Q: The target is polyhydroxyalkanoic acid synthase from Pseudomonadota, possibly one domain of it, and the binder is a nanobody.

Target sequence: MSNFVIHREHGISKAQAFEITEDWIVSAEKDYKMHCDVVRSDEQIRVNFSRAGVTGTLTVDDKVFDMQAKLGFLFKSFLPLIEKTVNQNLDNALQAVKDR

Starting binder sequence: DVQLQASGGGSVQAGGSLRLSCVASQNVSSFLIIGWYRQVPGSQRERVALIILIAIDYAGSVEGRFTISRDNAKNSIYLQMNNLKPEDSAVYYCRAISGNSYWGQGTQVTVSS

This is the structural model for those sequences.
């Protein structure tokens, strides 16, 4: 398994960060058939997600999006593209919230 | 095993459009990476457009001209190719990755000046 880590300070409100996170959970379950175990508190959302070939944790609080995942061997050569794509997608989501 | 069937290739004048389709034998959302590559004779297959998890990645040479999309109900992905150029001429392949890597049969795209 290959490790994949994203750690991003987001610079938006906690409520906005949680909204982005809730939208991602819906997409992950509906579109990618991930199983998500979610723990919600006033301080953070923690998501343990899994499917064949992917396991990981997303933790979101008032300052950061922190994702740590393990990806199956076939994804190893794609890690740079996955990292670029995930970061770009997060940039777009953050910009969309800031433009409101 | 997964089967991928690519179609929609053909001949077109420069500036024209084509839409490629790829039908999978399984639900396309079950693949963490799915998309399109192309190959000119004598070269390696090169990335054109990929859906990676929930995000889309395009090769720089096609960005703004090509659009990848997915229809989960039809187990299909599409590549809308606009403003085609002679350098876009190639055999186009769909590819899907989960536990294994699967390739479709190619579909020829020929763009004449």

A: Nobody has measured binding here; the structures and the effects of each change alike are computed by a structure prediction model.

Q: The first trial is L53I, in the binder's second CDR loop. Leu53 makes a backbone hydrogen bond to the target's Tyr32, on a helix. Is it true that L53I would leave binding to the target unaffected?

A: Yes, essentially unaffected in the prediction, so the working design stays as it was. Ile53 keeps the backbone hydrogen bond and also rests its side chain against the target's Tyr32. The two residues are equally greasy and similar in size, which probably explains the small effect.

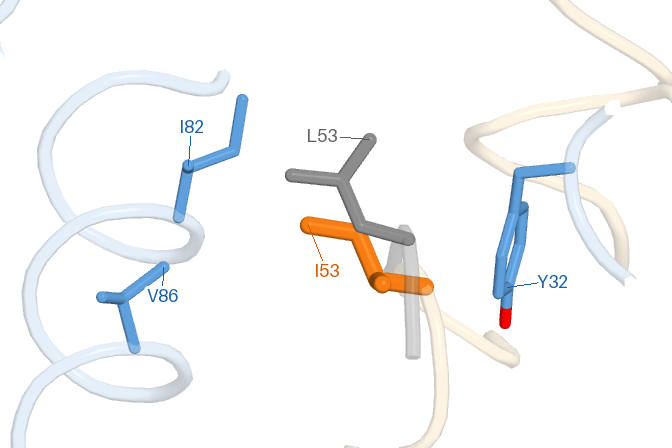
L53I in close-up, with the old side chain gray, the new one orange and the target's Tyr32, Ile82 and Val86 blue. In every panel, a dashed line is a polar contact in that particular model; the text follows the consensus of the predictions, so the two can differ.

Q: Next is S30R, in the first CDR loop. Ser30 makes a backbone hydrogen bond to the target's Arg51, which lies on a strand. Does the S30R variant hold on to the target more tightly?

A: Seemingly not; its predicted grip stays similar, and the change is not kept. Arg30 makes the same backbone hydrogen bond, and the binder's Arg70, in the framework, gains one to the target's Tyr32. A backbone contact need not depend on the side chain, which may be why so large a swap matters so little.

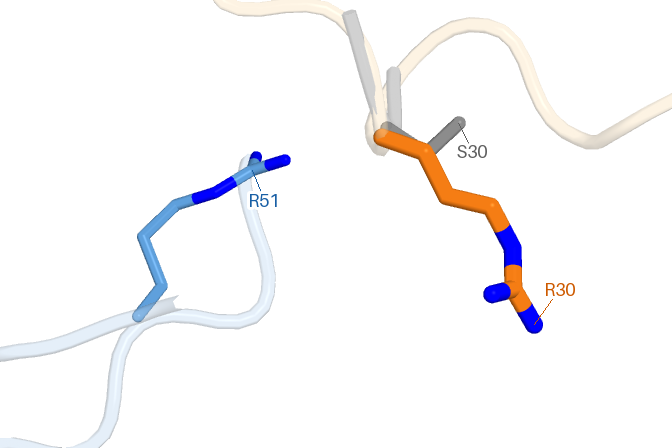
S30R in close-up, beside the target's Arg51.

Q: Now I54N, in the second CDR loop. Ile54 lies against the target's Tyr32 and makes a backbone hydrogen bond to it. Can I order I54N without worrying about losing binding?

A: Yes, binding should improve, and by a large margin in the prediction. I54N is carried forward. Asn54 gives up both contacts with the target's Tyr32 and instead hydrogen-bonds to the target's Asn89, on a helix. The likely reason is polarity: asparagine can pair with another asparagine through its side chain, and isoleucine cannot.

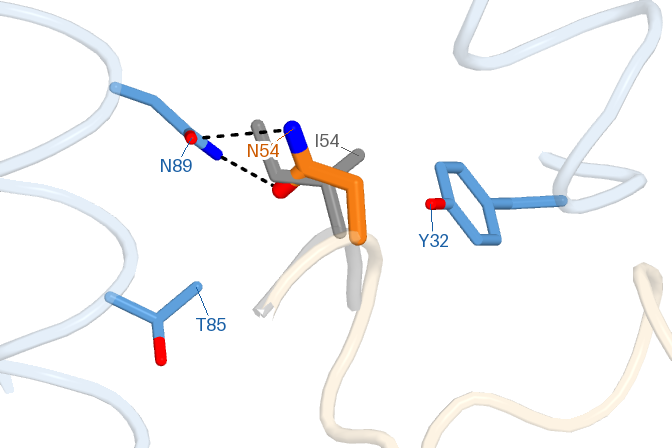
I54N in close-up, with the old binder laid onto the new pose and the target's Tyr32, Thr85 and Asn89 shown.

Q: With Asn54 in the working design, the next trial is S101R, in the third CDR loop. Ser101 sits against the target's Leu74. I'm worried S101R might wreck binding. Should I be?

A: Yes, binding is predicted to worsen, though not to collapse. The working design keeps Ser101. Arg101 still sits against the target's Leu74, and the binder's Ser98 even gains a hydrogen bond to the target's Arg51, so the contacts don't account for the drop. One possibility is that a long, charged side chain is a poor neighbor for a leucine.

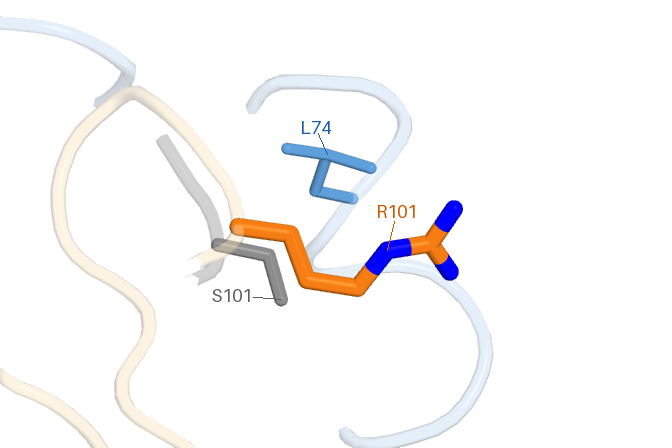
S101R in close-up, beside the target's Leu74.

Q: Then I52T, in the second CDR loop. Ile52 nestles against the target's Leu81 and Ile82, neighbors on a helix. Is it correct to say that the I52T variant outperforms the working design in binding the target?

A: Incorrect; it is predicted to underperform badly, and Ile52 stays. The model no longer places the binder with any confidence, so there are no new contacts to read. Threonine is smaller and carries a polar hydroxyl, which probably suits two greasy target residues less well than isoleucine does.

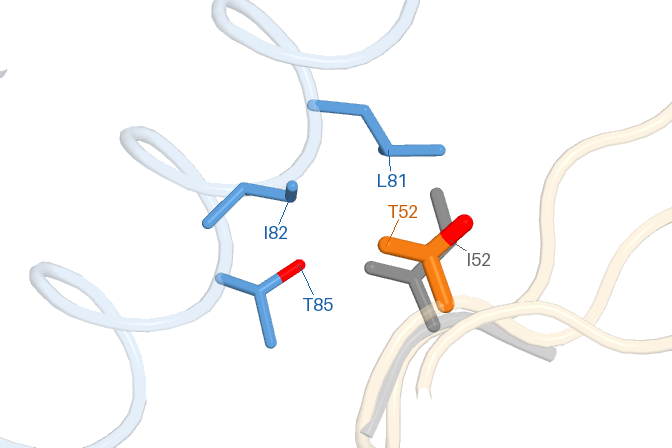
I52T in close-up, beside the target's Leu81, Ile82 and Thr85.

Q: The next change is L32G, in the first CDR loop. In the working design, Leu32 lies against the target's Tyr32, Arg51 and Phe75. Would L32G leave the binder binding the target any differently from the working design?

A: Yes, far more weakly, according to the prediction, so Leu32 is retained. Here too the model gives no pose to rely on. Glycine has no side chain to fill the space beside those three target residues, and that loss of contact is the likely cause.

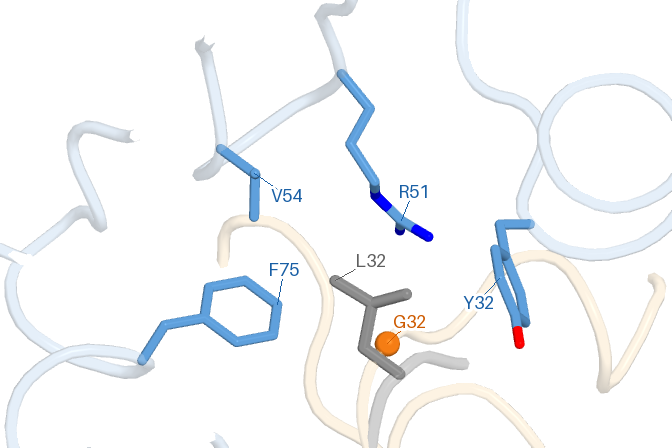
L32G in close-up, with the target's Tyr32, Arg51, Val54 and Phe75.

Q: What about N100A, in the third CDR loop? Asn100 makes only slight contact with the target's Leu74. Is it true that N100A would leave binding to the target unaffected?

A: Yes, it is predicted to be essentially unaffected, and the working design does not change. Ala100 has the same slight contact with the target's Leu74. The asparagine side chain was probably contributing little that alanine would take away.

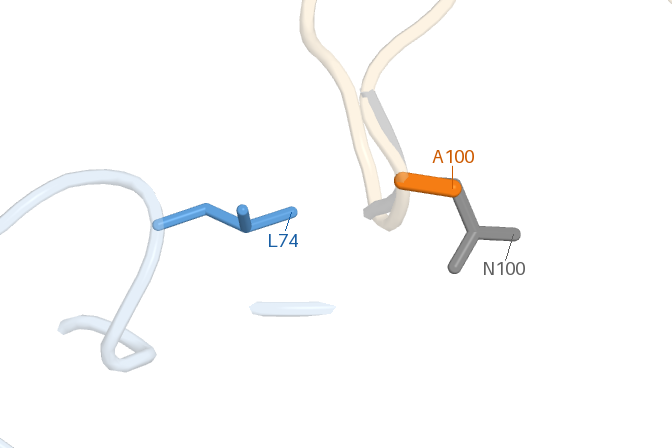
N100A in close-up, beside the target's Leu74.

Q: The next trial makes two changes together: S29W in the first CDR loop and N100G in the third. Ser29 just brushes the target's Asp31, and Asn100 has its slight contact with the target's Leu74. Does the S29W, N100G variant hold on to the target more tightly?

A: Seemingly not; its grip stays similar in the prediction, and neither change is adopted. Trp29 now lies against the target's Asp31 and Tyr32, while Gly100 still grazes the target's Leu74. The extra tryptophan contact brings no visible gain, but with two changes made at once, a small benefit from one could hide a small cost from the other.

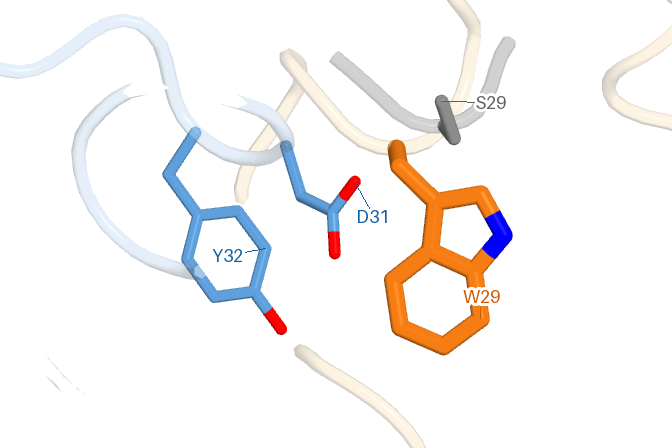
S29W in close-up, beside the target's Asp31 and Tyr32.

Q: Now R95Q, at the start of the third CDR loop. Arg95 touches the target's Phe78 only lightly. Can I order R95Q without worrying about losing binding?

A: No, binding likely drops, by a plain margin in the prediction, and Arg95 stays. Gln95 touches the target's Phe78 just as lightly, so the contacts leave the result unexplained. The change does remove a positive charge, but nothing in the modelled interface shows why that charge would matter.

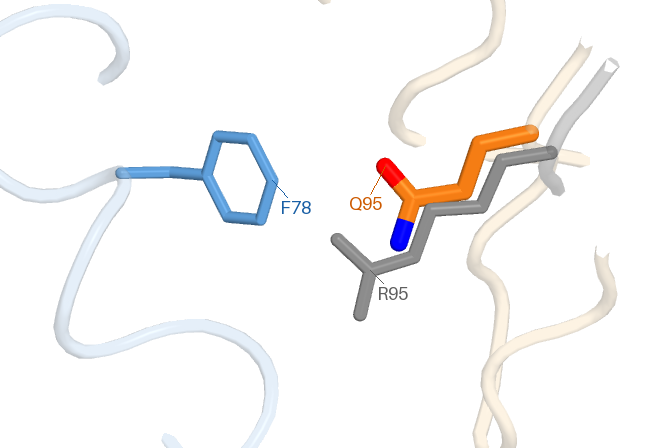
R95Q in close-up, beside the target's Phe78.

Q: Another pair comes next: I33Y in the first CDR loop and L53V in the second. Ile33 sits against the target's Phe75 and Phe78; Leu53 now sits against the target's Tyr32 and Thr85. I'm worried I33Y with L53V might wreck binding. Should I be?

A: Yes, binding is predicted to worsen severely, and the working design keeps both original residues. No trustworthy pose comes out, so neither new side chain has contacts to describe. Tyrosine is bulkier and more polar than isoleucine, and valine is shorter than leucine; either could disturb the fit, and this trial can't say which does.

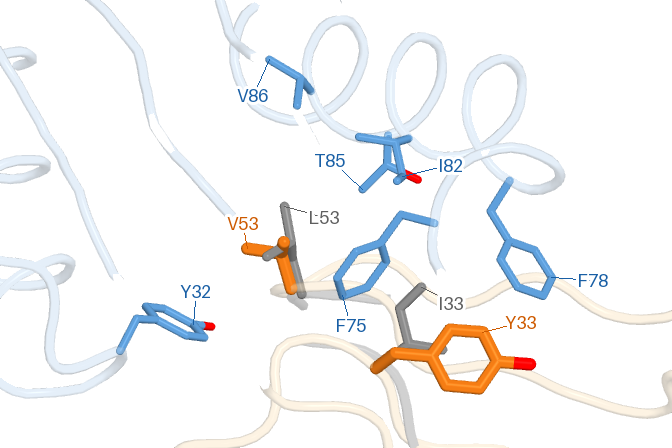
I33Y and L53V in close-up, with the target's Tyr32, Phe75, Phe78, Ile82, Thr85 and Val86.

Q: Back to position 54 with N54L. Asn54 holds the hydrogen bond to the target's Asn89. Is it correct to say that the N54L variant outperforms the working design in binding the target?

A: Incorrect; it is predicted to underperform, and Asn54 stays. Leu54 loses the bond to the target's Asn89 and returns to the target's Tyr32, with a backbone hydrogen bond and side-chain contact, much as Ile54 did. Nearby, the binder's Leu32 gains contact with the target's Val54 and the binder's Asp57 forms a salt bridge with the target's Lys84, while the binder's Leu53 loses the target's Thr85. As with isoleucine, a greasy side chain here can't replace asparagine's hydrogen bond, which is probably what costs it.

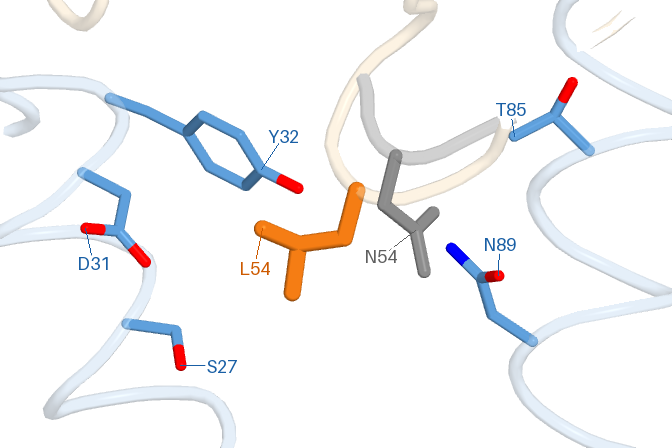
N54L in close-up, with the target's Ser27, Asp31, Tyr32, Thr85 and Asn89.

Q: Next is S98Y, in the third CDR loop. Ser98 has only faint contact with the target's Arg51, Ala52 and Phe75. Would S98Y leave the binder binding the target any differently from the working design?

A: No, essentially no differently, as far as the prediction goes, so Ser98 remains. Tyr98 does lie against the target's Lys33 and Arg51 and makes a backbone hydrogen bond to that arginine. More contact does not translate into a better predicted result here, and the contacts don't say why.

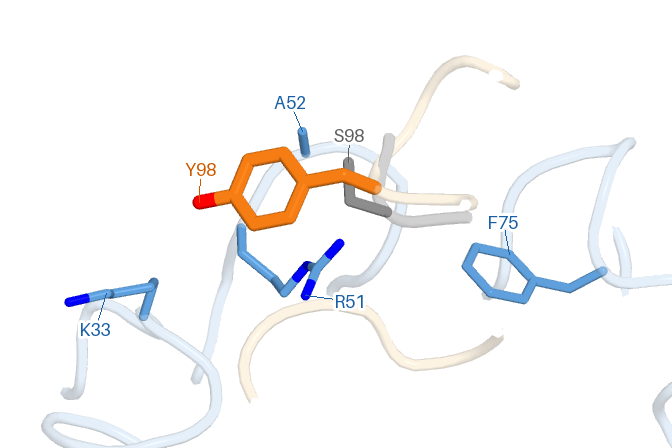
S98Y in close-up, with the target's Lys33, Arg51, Ala52 and Phe75.

Q: Position 98 returns as S98D, paired with L32I in the first CDR loop. Ser98 has those faint contacts, and Leu32 lies against the target's Tyr32, Arg51 and Phe75. Is it true that L32I with S98D would leave binding to the target unaffected?

A: No, binding would rise, the model predicts, and both changes are carried forward. Asp98 forms a salt bridge with the target's Arg51 and a backbone hydrogen bond to it. Ile32 keeps the target's Arg51 and Phe75 but lets go of its Tyr32. Opposite charges make the aspartate a plausible source of the gain, though the trial doesn't separate it from L32I.

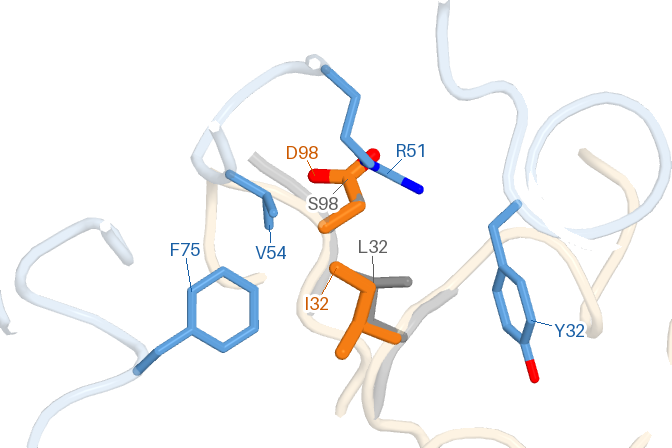
L32I and S98D in close-up, with the target's Tyr32, Arg51, Val54 and Phe75.

Q: With Ile32 and Asp98 in place, the next trial is I52V. Ile52 still sits against the target's Leu81 and Ile82. Does the I52V variant hold on to the target more tightly?

A: Seemingly not; its predicted grip stays similar, and Ile52 is kept. Val52 touches the same two target residues. Valine is about the size of threonine but has no hydroxyl, so set beside I52T, this suggests that greasiness matters more here than the last bit of bulk.

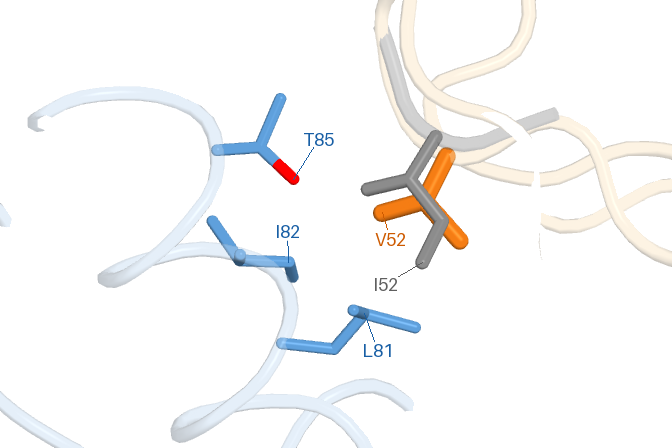
I52V in close-up, beside the target's Leu81, Ile82 and Thr85.

Q: Now D57Y, at the end of the second CDR loop. Asp57 rests against the target's Leu81. Can I order D57Y without worrying about losing binding?

A: Yes, binding should improve, according to the prediction, and D57Y is carried forward. Tyr57 keeps the target's Leu81, adds contact with its Lys84 and hydrogen-bonds to its Thr85. The binder's Arg47, in the framework, also gains hydrogen bonds to the side chain and backbone of the target's Ser77, and contact with its Phe78. Tyrosine probably helps by offering both a broad ring and a hydroxyl.

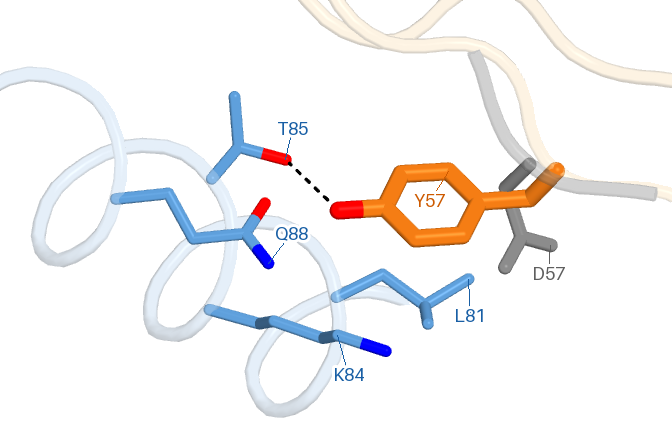
D57Y in close-up, with the target's Leu81, Lys84, Thr85 and Gln88.

Q: The following trial pairs Y57W with G99S, in the third CDR loop. Tyr57 has the contacts just described, and Gly99 lightly touches the target's Ala52, Gly53, Leu74 and Phe75. I'm worried Y57W with G99S might wreck binding. Should I be?

A: Yes, binding is predicted to worsen by a large margin, and the working design keeps Tyr57 and Gly99. Trp57 holds only the target's Leu81, losing its Lys84 and the hydrogen bond to its Thr85. Ser99 sits against the target's Ala52, and the binder's Asp98 loses its backbone hydrogen bond to the target's Arg51. Tryptophan lacks tyrosine's hydroxyl, which may be part of it, but the share due to G99S is unknown.

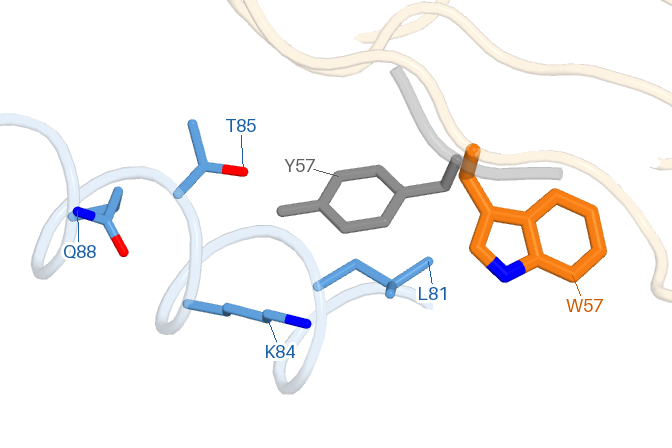
Y57W in close-up, with the target's Leu81, Lys84, Thr85 and Gln88.

Q: Then N100S, in the third CDR loop, where Asn100 still only skims the target's Leu74. Is it correct to say that the N100S variant outperforms the working design in binding the target?

A: Incorrect; predicted performance is on par, and Asn100 stays. Ser100 skims the same leucine. As with alanine, the side chain at this position probably does little for the interface.

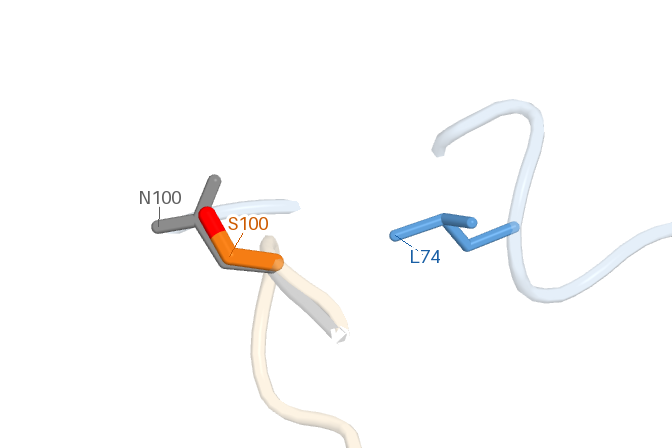
N100S in close-up, beside the target's Leu74.

Q: Which design ends up best overall, and how does it differ from the start?

A: It is the working design as it stood after D57Y, with four changes from the start: L32I, I54N, D57Y and S98D. It is predicted to bind far better than the starting design.

Final binder sequence: DVQLQASGGGSVQAGGSLRLSCVASQNVSSFIIIGWYRQVPGSQRERVALIILNAIYYAGSVEGRFTISRDNAKNSIYLQMNNLKPEDSAVYYCRAIDGNSYWGQGTQVTVSS

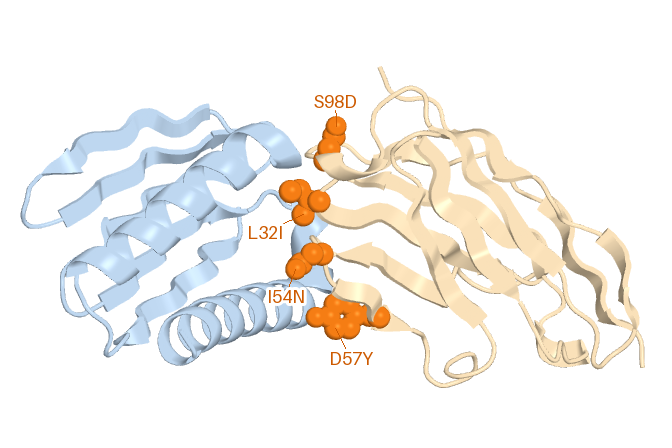
The whole final complex, with the target pale blue, the binder pale orange and the side chains that differ from the start as orange spheres.

Q: So what does this target want from a binder?

A: The predictions favor a greasy core with well-placed polar contacts around it. At binder position 52, use isoleucine or valine against the target's Leu81 and Ile82, and avoid threonine. At 32, keep leucine or isoleucine beside the target's Arg51 and Phe75; glycine is predicted to be very costly. Ile33 and Ile97 both sit against the target's Phe75 and Phe78, so greasy residues look sensible there, though 97 was never varied and 33 only alongside 53.

Around that core, position 54 favors asparagine, which reaches the target's Asn89; isoleucine and leucine both fare worse. Position 57 favors tyrosine over aspartate, and probably over tryptophan, though that comparison is clouded by G99S. At 98, aspartate facing the target's Arg51 is a good bet, with its credit shared with L32I.

Avoid arginine at 101, and keep Arg95 even though its role is unexplained. Position 100 tolerates alanine or serine, so it is a poor place to look for gains. Above all, don't just count contacts: S98Y adds several without any predicted benefit.